# Engineering a nanobody against a YceI-like protein

The target was a lipid/polyisoprenoid-binding YceI-like domain-containing protein from Bacteroidota.

Target sequence: MKKIVMIALLSASAYGAMAQKYVTRTGRVSFFSTTPVENIEAVNNEAGAVLDSKTGDVVYQLAIKSFKFEKALMQEHFNENYMESDKYPKADFKGKITDISKVNFAKDGKYDVVSTGKMTIHGVTKDVTIPGTVTVKGNQAVMNSKFKIKPQDYKINIPKLVENKIAKEIEVTVNSILDKK

Starting nanobody (VHH) sequence: DVQLVESGGGSVQAGGSLRLSCAASGKTFSDYVYGWFRQAPGKEREGVAAGSPTVRKRYYADSVKGRFTVSLDNAENTVYLQMNSLKPEDTALYYCAAAAPLGPRPFDPKEYDYWGQGTQVTVSS

Computed backbone of the complex, before any changes:
């Protein structure tokens, strides 16, 4: 009798937990490749992100074709020759801010945090640890991070003709404003 | 290092057609981006059409969309510009140009490293 009622109450409580989420569909993710010969920047302003403020669970997902380049044919080569975006249309990160408990979402503030999880780029999944910050501003959580990736780690082929124009480590910057739901 | 030789220019009446060819040599054809540019007397050189042998998308100036088609033939190492429904304002010296990847802005001539000598197209009314 009591055990059946406890199970039903827990189910209702789990259903209400969605009120602890911060979300965006317009997250900003950019990357930079810097060499003496050429600097490359691409910006994606359509990244989706969900943060569970209680558990620290975090998901980012973006379409590769939403990256914008200043040079149009560079963008086409990025999609068709390097990222193969028809075959691998999305990149994602699925993980957890492992120290989320130090973030007080009821009060404005800035917190250094660490995320661990699985990064999938070009169909290749790797375990990663990513430092960043969470800034609480009223009903918003501002997520910032800067980290490096190596195209070779994700089986992205860089032709020899352009090896000197593309950095071996690409700097990724995440700047996303998530709204409380 | 890339040599580009245009051909197929000439005189035609308005409404006519011409096909320009650009033979590329000296380097691997499929490693480069190709563009067609034109320059009329007293005007700046302007981009007309562009593409790459390794991507599907083709770029066209608004003034030529639906009338001009750029194509690239890996087997012949040749870039073509099919020009239909020609107008007197299409009269110009037409240039083929090539750029190494990472791909250029399609119509910015400063981003193309190699240029042909040009072929004259004259469209009479």
């Amino acid at each position: 009798m009591k055990k059946i009622v406890m199970i039903a109450l827990l189910s209702a409580s789990a259903y209400g937990a969605m009120a602890q989420k911060y979300v965006t569909r317009t997250g900003r993710v950019s990357f930079f490749s810097t060499t003496p010969v050429e600097n490359i920047e691409a910006v994606n302003n359509e990244a989706g992100a969900v943060l569970d403020s209680k558990t620290g669970d975090v998901v980012y997902q973006l379409a590769i074709k939403s990256f914008k380049f200043e040079k149009a044919l560079m963008q086409e080569h990025f999609n068709e020759n390097y990222m193969e975006s028809d075959k691998y249309p999305k990149a994602d990160f699925k993980g957890k801010i492992t120290d989320i408990s130090k973030v007080n979402f009821a009060k404005d503030g800035k917190y250094d945090v660490v995320s661990t999880g699985k990064m999938t780029i070009h169909g290749v999944t790797k375990d990663v640890t990513i430092p960043g910050t969470v800034t609480v501003k009223g009903n918003q959580a501002v997520m910032n991070s800067k980290f490096k990736i190596k195209p070779q780690d994700y089986k992205i082929n860089i032709p020899k003709l352009v090896e000197n124009k593309i950095a071996k480590e690409i700097e990724v910057t995440v700047n996303s404003i998530l709204d409380k739901k | 290092d890339v040599q580009l030789v245009e051909s197929g220019g000439g005189s035609v009446q308005a409404g006519g057609s011409l096909r320009l060819s650009c033979a590329a040599s000296g380097k691997t054809f499929s490693d480069y981006v190709y563009g067609w540019f034109r320059q009329a007397p007293g005007k700046e050189r302007e981009g007309v059409a562009a593409g790459s042998p390794t991507v599907r998308k083709r770029y066209y100036a608004d003034s030529v969309k639906g009338r001009f088609t750029v194509s690239l033939d890996n087997a012949e190492n040749t870039v073509y510009l099919q020009m239909n429904s020609l107008k007197p304002e299409d009269t110009a010296l037409y240039y083929c140009a090539a750029a190494a990847p990472l791909g250029p802005r399609p119509f910015d001539p400063k981003e193309y490293d190699y240029w042909g000598q040009g072929t004259q197209v004259t469209v009479s009314s």

The site centred on a largely helical stretch of the target from Glu70 to Asp86, where Ala72, Leu73 and Met74 lay among polar and charged residues. Target Ile40, Leu161, Val162 and Ile166 supplied further hydrophobic surface. Numbering is sequential along each chain and follows no antibody scheme.

All structures and binding outcomes were computed, and none was measured. Each mutant was made from, and compared with, the best design up to that point, called the template.

## 1. T54N and R105D

Binder Thr54 in CDR2 hydrogen-bonded to target Asn81, while Arg105 in CDR3 formed a salt bridge with target Glu70 and lay against Lys71. The mutant was flagged as a probably far looser binder than the template. No reliable pose emerged. Aspartate may have repelled Glu70, but the two substitutions could not be judged separately.

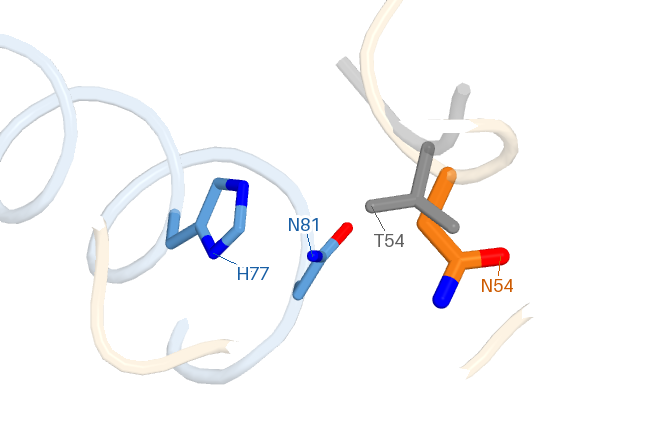
T54N beside target His77 and Asn81, with the old side chain gray, the new one orange and target residues blue. Throughout, dashed lines are the polar contacts of just the one model drawn; the description keeps to bonds found in a majority of the models.

## 2. V33G and S52P

Binder Val33 in CDR1 rested on target Leu73, and Ser52 in CDR2 hydrogen-bonded to target His77. Modelled binding moved sharply downward, and the nanobody could not be placed with confidence. Glycine may have left a packing gap, or proline may have distorted CDR2.

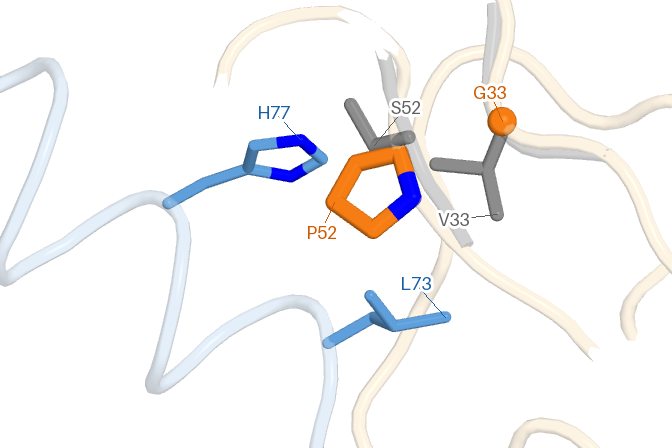
S52P and V33G, laid onto the template's pose, with target Leu73 and His77.

## 3. L102M and P104D

In the binder's CDR3, Leu102 nestled among target Glu38, Ile40, Met74, Val162, Lys165 and Ile166. Binder Pro104 touched target Leu73, and their backbones shared a hydrogen bond. Predicted binding deteriorated greatly, leaving no dependable pose. A charge beside Leu73 or a poorer fit of methionine could have been responsible.

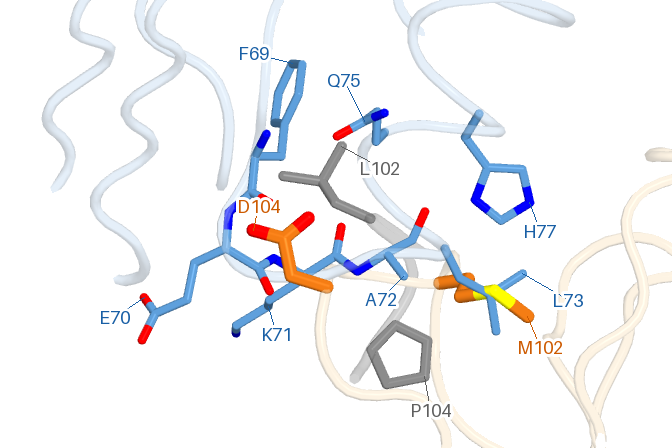
L102M and P104D, laid onto the template's pose, with target residues including Lys71, Leu73 and His77.

## 4. E111A

Binder Glu111 in CDR3 formed a salt bridge with target Lys71. The substitution was expected to weaken the complex severely, and the mutant's contacts were uncertain. Negative charge here probably mattered, perhaps by offsetting the closely spaced positive charges of target Lys71 and binder Arg105.

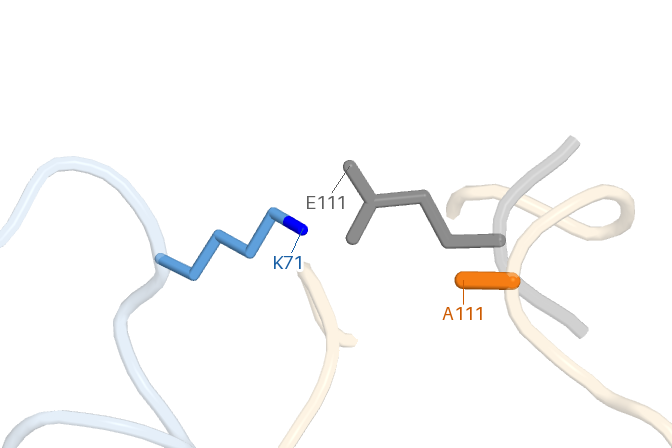
E111A with target Lys71.

## 5. V55T and Y59F

In the binder's CDR2, Val55 lay against target Glu76, His77 and Glu80. Binder Tyr59 covered target Ala72, Leu73 and Glu76, hydrogen-bonding to the last. Following these substitutions, the nanobody was predicted to bind more tightly, and it became the template.

Both new side chains kept the same neighbours, although phenylalanine lacked the hydrogen bond. That bond therefore seemed dispensable, but the contacts did not reveal which substitution helped, or why.

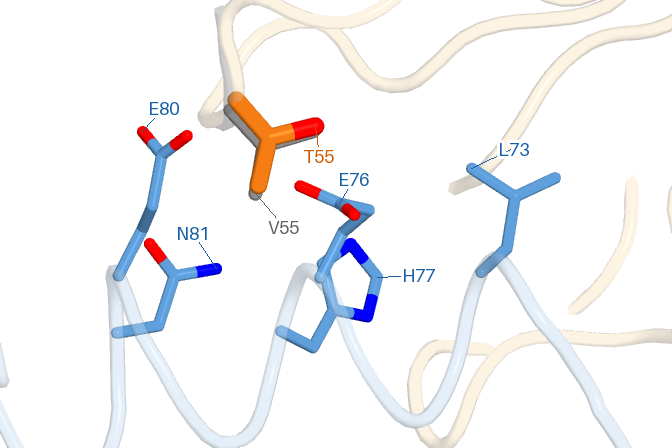
V55T with target Leu73, Glu76, His77, Glu80 and Asn81.

## 6. G51L

Binder Gly51 in CDR2 only grazed target Leu73. With G51L applied, computed binding was reduced. Leucine found no lasting partner on the target, and other contacts shifted: binder Tyr32 replaced Asp31 against target Leu161, and binder Arg56 lost its backbone hydrogen bond to target Glu80. The added bulk probably displaced the loops.

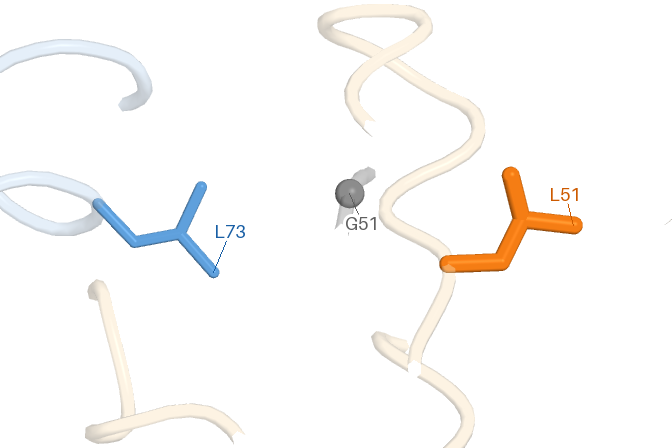
G51L with target Leu73.

## 7. T55L

Binder Thr55 sat against Glu76, His77 and Glu80 on the target helix. The prediction flagged this mutant as far looser than the template. Leucine touched the same residues, but hydrogen bonds from binder Ser52 to target His77 and from binder Pro104 to target Leu73 disappeared. The space apparently suited small, β-branched valine or threonine better than a longer side chain.

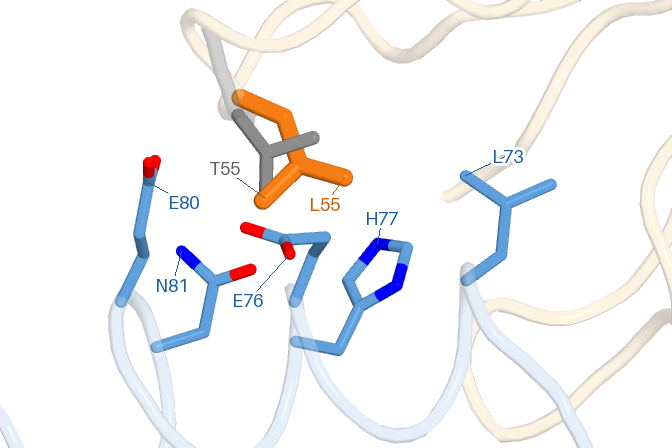
T55L with target Leu73, Glu76, His77, Glu80 and Asn81.

## 8. D108E

Binder Asp108 in CDR3 made no persistent contact with the target. Modelled binding moved neither up nor down appreciably, so the template was kept. Glutamate likewise stayed out of the interface. The salt bridge from binder Glu111 to target Lys71 was lost, suggesting that this direct pairing was not essential.

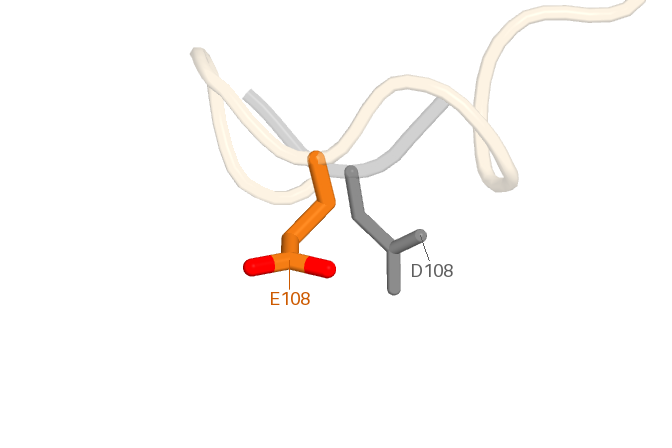
D108E, with no target residue near enough to draw.

## 9. G103D

Binder Gly103 in CDR3 lightly brushed target Lys71, Leu73, Met74 and His77. Predicted binding deteriorated steeply, and no credible pose was found. There may have been no room for a charged side chain, or the loop may have needed a backbone conformation that favours glycine.

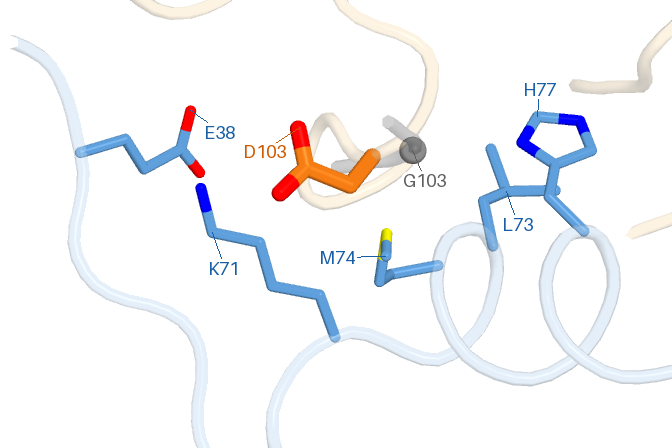
G103D with target Glu38, Lys71, Leu73, Met74 and His77.

## 10. P101T and L102Q

Binder Pro101 rested on target Leu161 and Val162, while binder Leu102 occupied the adjoining hydrophobic patch. The pair was expected to weaken the complex greatly.

Thr101 hydrogen-bonded to target Glu38. Gln102 had a backbone hydrogen bond to target His77 but packed against only Met74 and Val162, and binder Pro104 lost its backbone bond to target Leu73. Polar contacts apparently could not repay the lost hydrophobic burial, although neither substitution was tested alone.

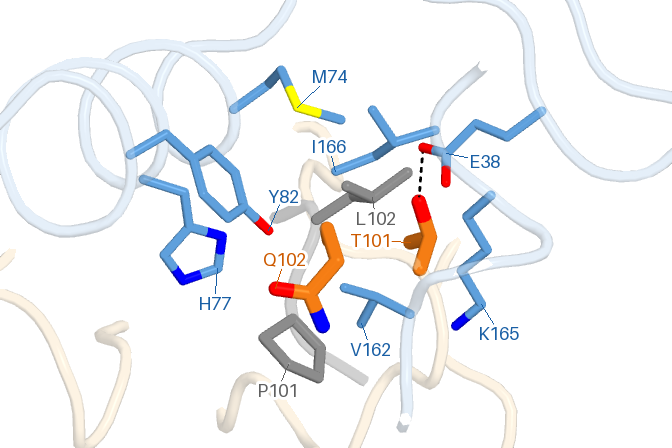
L102Q and P101T with target residues including Glu38, Met74, His77 and Val162.

## 11. T55L and Y112F

Binder Thr55 contacted target Glu76, His77 and Glu80, whereas Tyr112 in CDR3 scarcely reached target Leu73. Following these substitutions, the nanobody was predicted to bind much less tightly.

Leu55 kept the same neighbours, and Phe112 made no stable target contact. Binder Ser52 parted from target His77, and binder Arg56 lost its salt bridge to target Glu80. T55L alone had produced a large drop, so the effect of Y112F remained unclear.

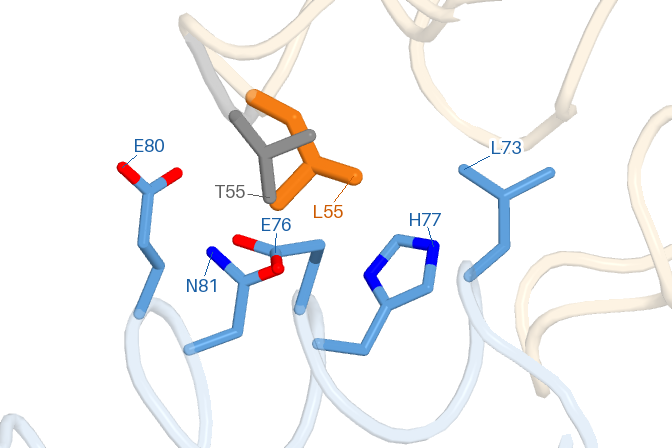
T55L with target Leu73, Glu76, His77, Glu80 and Asn81.

## 12. V33T and T55V

Binder Val33 touched target Leu73, and binder Thr55, here returned to valine, touched target Glu76, His77 and Glu80. With both substitutions applied, predicted binding was enhanced, and this mutant became the template.

Both positions kept their partners, so the contacts did not explain the gain, and neither substitution could be credited alone. Valine and threonine have similar shapes, which probably preserved the packing.

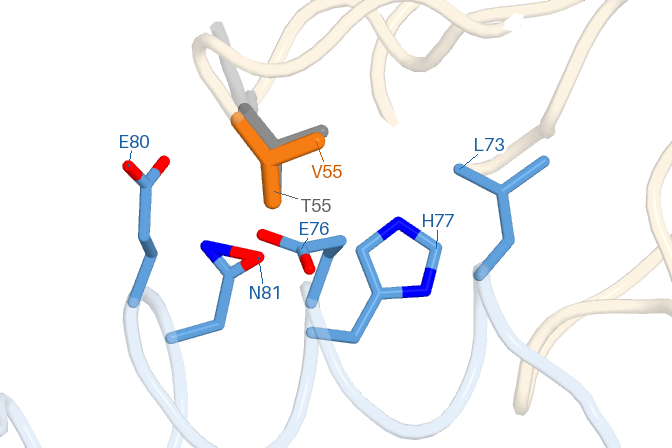
T55V with target Leu73, Glu76, His77, Glu80 and Asn81.

## 13. S52G

Binder Ser52 lay against target His77 and hydrogen-bonded to it. In predicted binding, the mutant was practically indistinguishable from the template, which was retained. Glycine merely skimmed target Leu73, and binder Leu102 also lost a backbone hydrogen bond to His77. These bonds apparently contributed little overall, as can happen when water is an equally good partner.

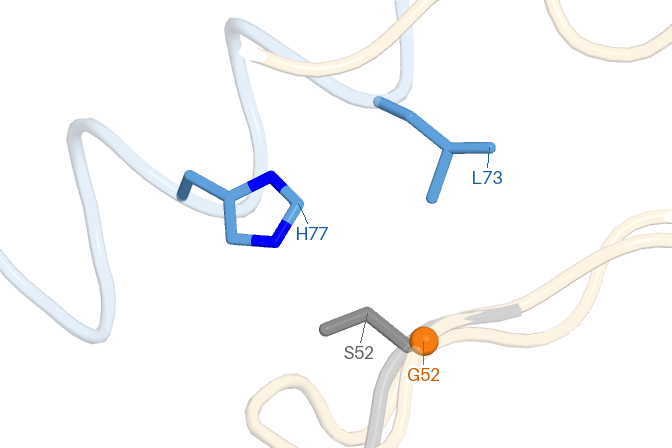
S52G with target Leu73 and His77.

## 14. P101G and P104I

Binder Pro101 met target Leu161 and Val162, and binder Pro104 held target Leu73 through packing and a backbone hydrogen bond. Modelled binding moved far downward, with no trustworthy pose. Because proline restricts the backbone, replacing both may have cost CDR3 its binding shape.

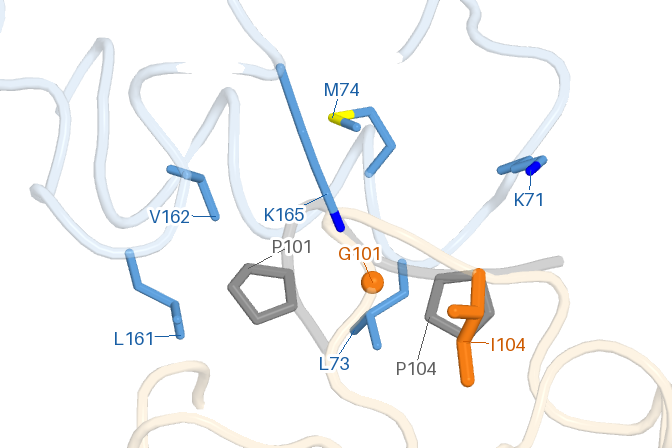
P104I and P101G with target residues including Leu73, Met74, Leu161 and Val162.

## 15. T33Q and R105L

Binder Thr33 touched target Leu73, while binder Arg105 paired with target Glu70 and lay along Lys71. Computed binding deteriorated severely, and the interface could not be reliably modelled. Loss of the salt bridge was a plausible cause, as in mutant 1, but the longer glutamine might also have crowded Leu73.

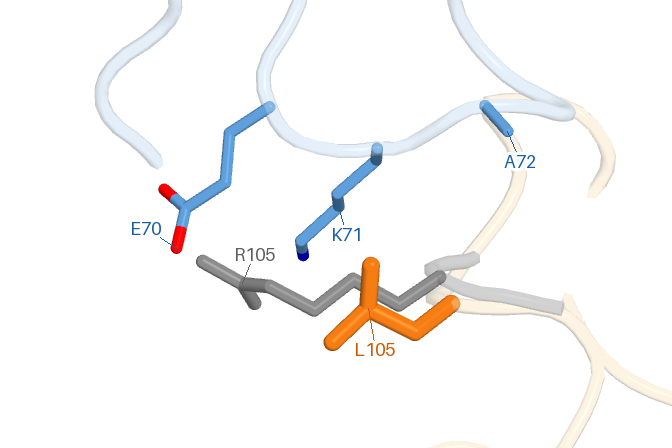
R105L with target Glu70, Lys71 and Ala72.

## 16. F59L and P106K

Binder Phe59 in CDR2 and Pro106 in CDR3 both covered target Ala72 and Leu73, with Phe59 also reaching target Glu76. The substitutions were expected to leave the complex much weaker.

Leu59 no longer reached Glu76, Lys106 found no steady partner, and binder Pro104 lost its backbone bond to Leu73. Together, the changes probably thinned the nonpolar cover over this end of the helix.

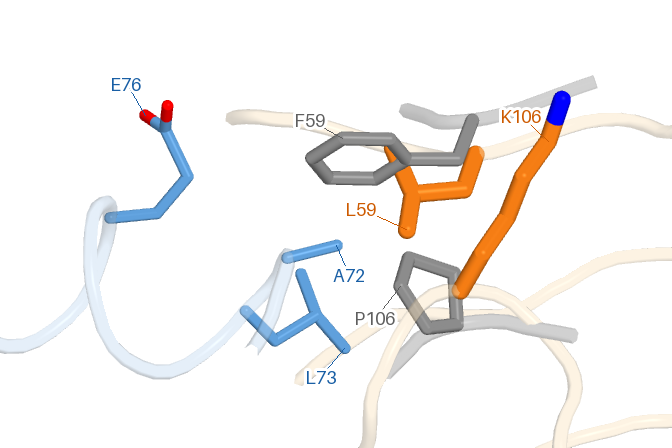
F59L and P106K with target Ala72, Leu73 and Glu76.

## 17. E111D

Binder Glu111 lay against target Lys71 and formed a salt bridge with it. Following E111D, the nanobody was predicted to bind more tightly, and it became the template.

The shorter aspartate made only glancing contact with Lys71, so direct contacts did not explain the gain. Taken with E111A, the result suggested that negative charge at this position mattered more than a close salt bridge.

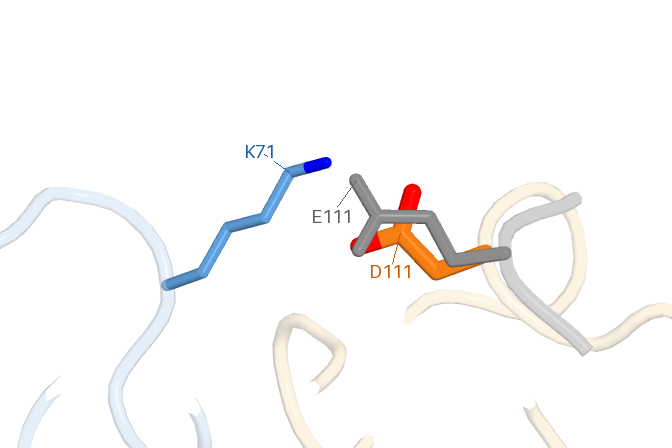
E111D with target Lys71.

## The resulting design

Mutant 17 was the best overall. It carried V33T, Y59F and E111D, and its predicted binding was far better than that of the starting nanobody.

Final sequence: DVQLVESGGGSVQAGGSLRLSCAASGKTFSDYTYGWFRQAPGKEREGVAAGSPTVRKRFYADSVKGRFTVSLDNAENTVYLQMNSLKPEDTALYYCAAAAPLGPRPFDPKDYDYWGQGTQVTVSS

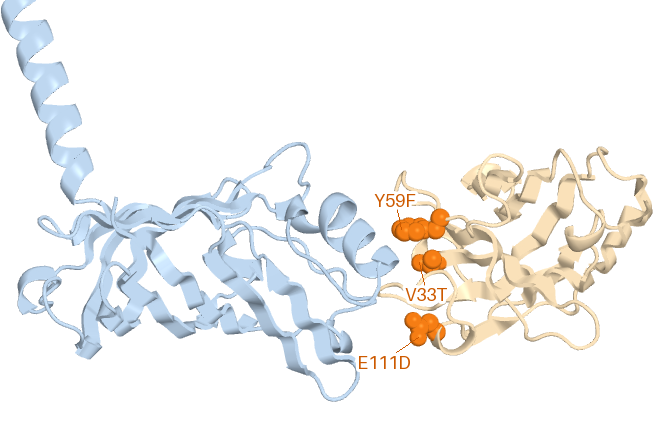
The final complex, with the target pale blue, the binder pale orange and side chains that differ from the start as orange spheres.

## What the target wanted from a binder

The predictions favoured keeping binder CDR3 intact from Pro101 to Pro106. Leu102 filled the hydrophobic patch around target Ile40, Met74 and Val162, glycine suited position 103, the prolines covered nonpolar surface, and Arg105 paired with target Glu70. Most of this evidence came from double mutants, leaving individual contributions uncertain.

Along the target helix, the preferred binder residues were small and β-branched at 33 and 55, and aromatic at 59. Position 111 favoured an acid, especially aspartate. Binder Thr54 bonded to target Asn81 and binder Arg56 to target Glu80 and Asp86, though neither was tested alone, while S52G and D108E were tolerated.

The predictions argued against added bulk at binder positions 51 and 55, removal of the charge at 111, and substitutions that introduced polar groups or removed prolines within the hydrophobic tip of CDR3.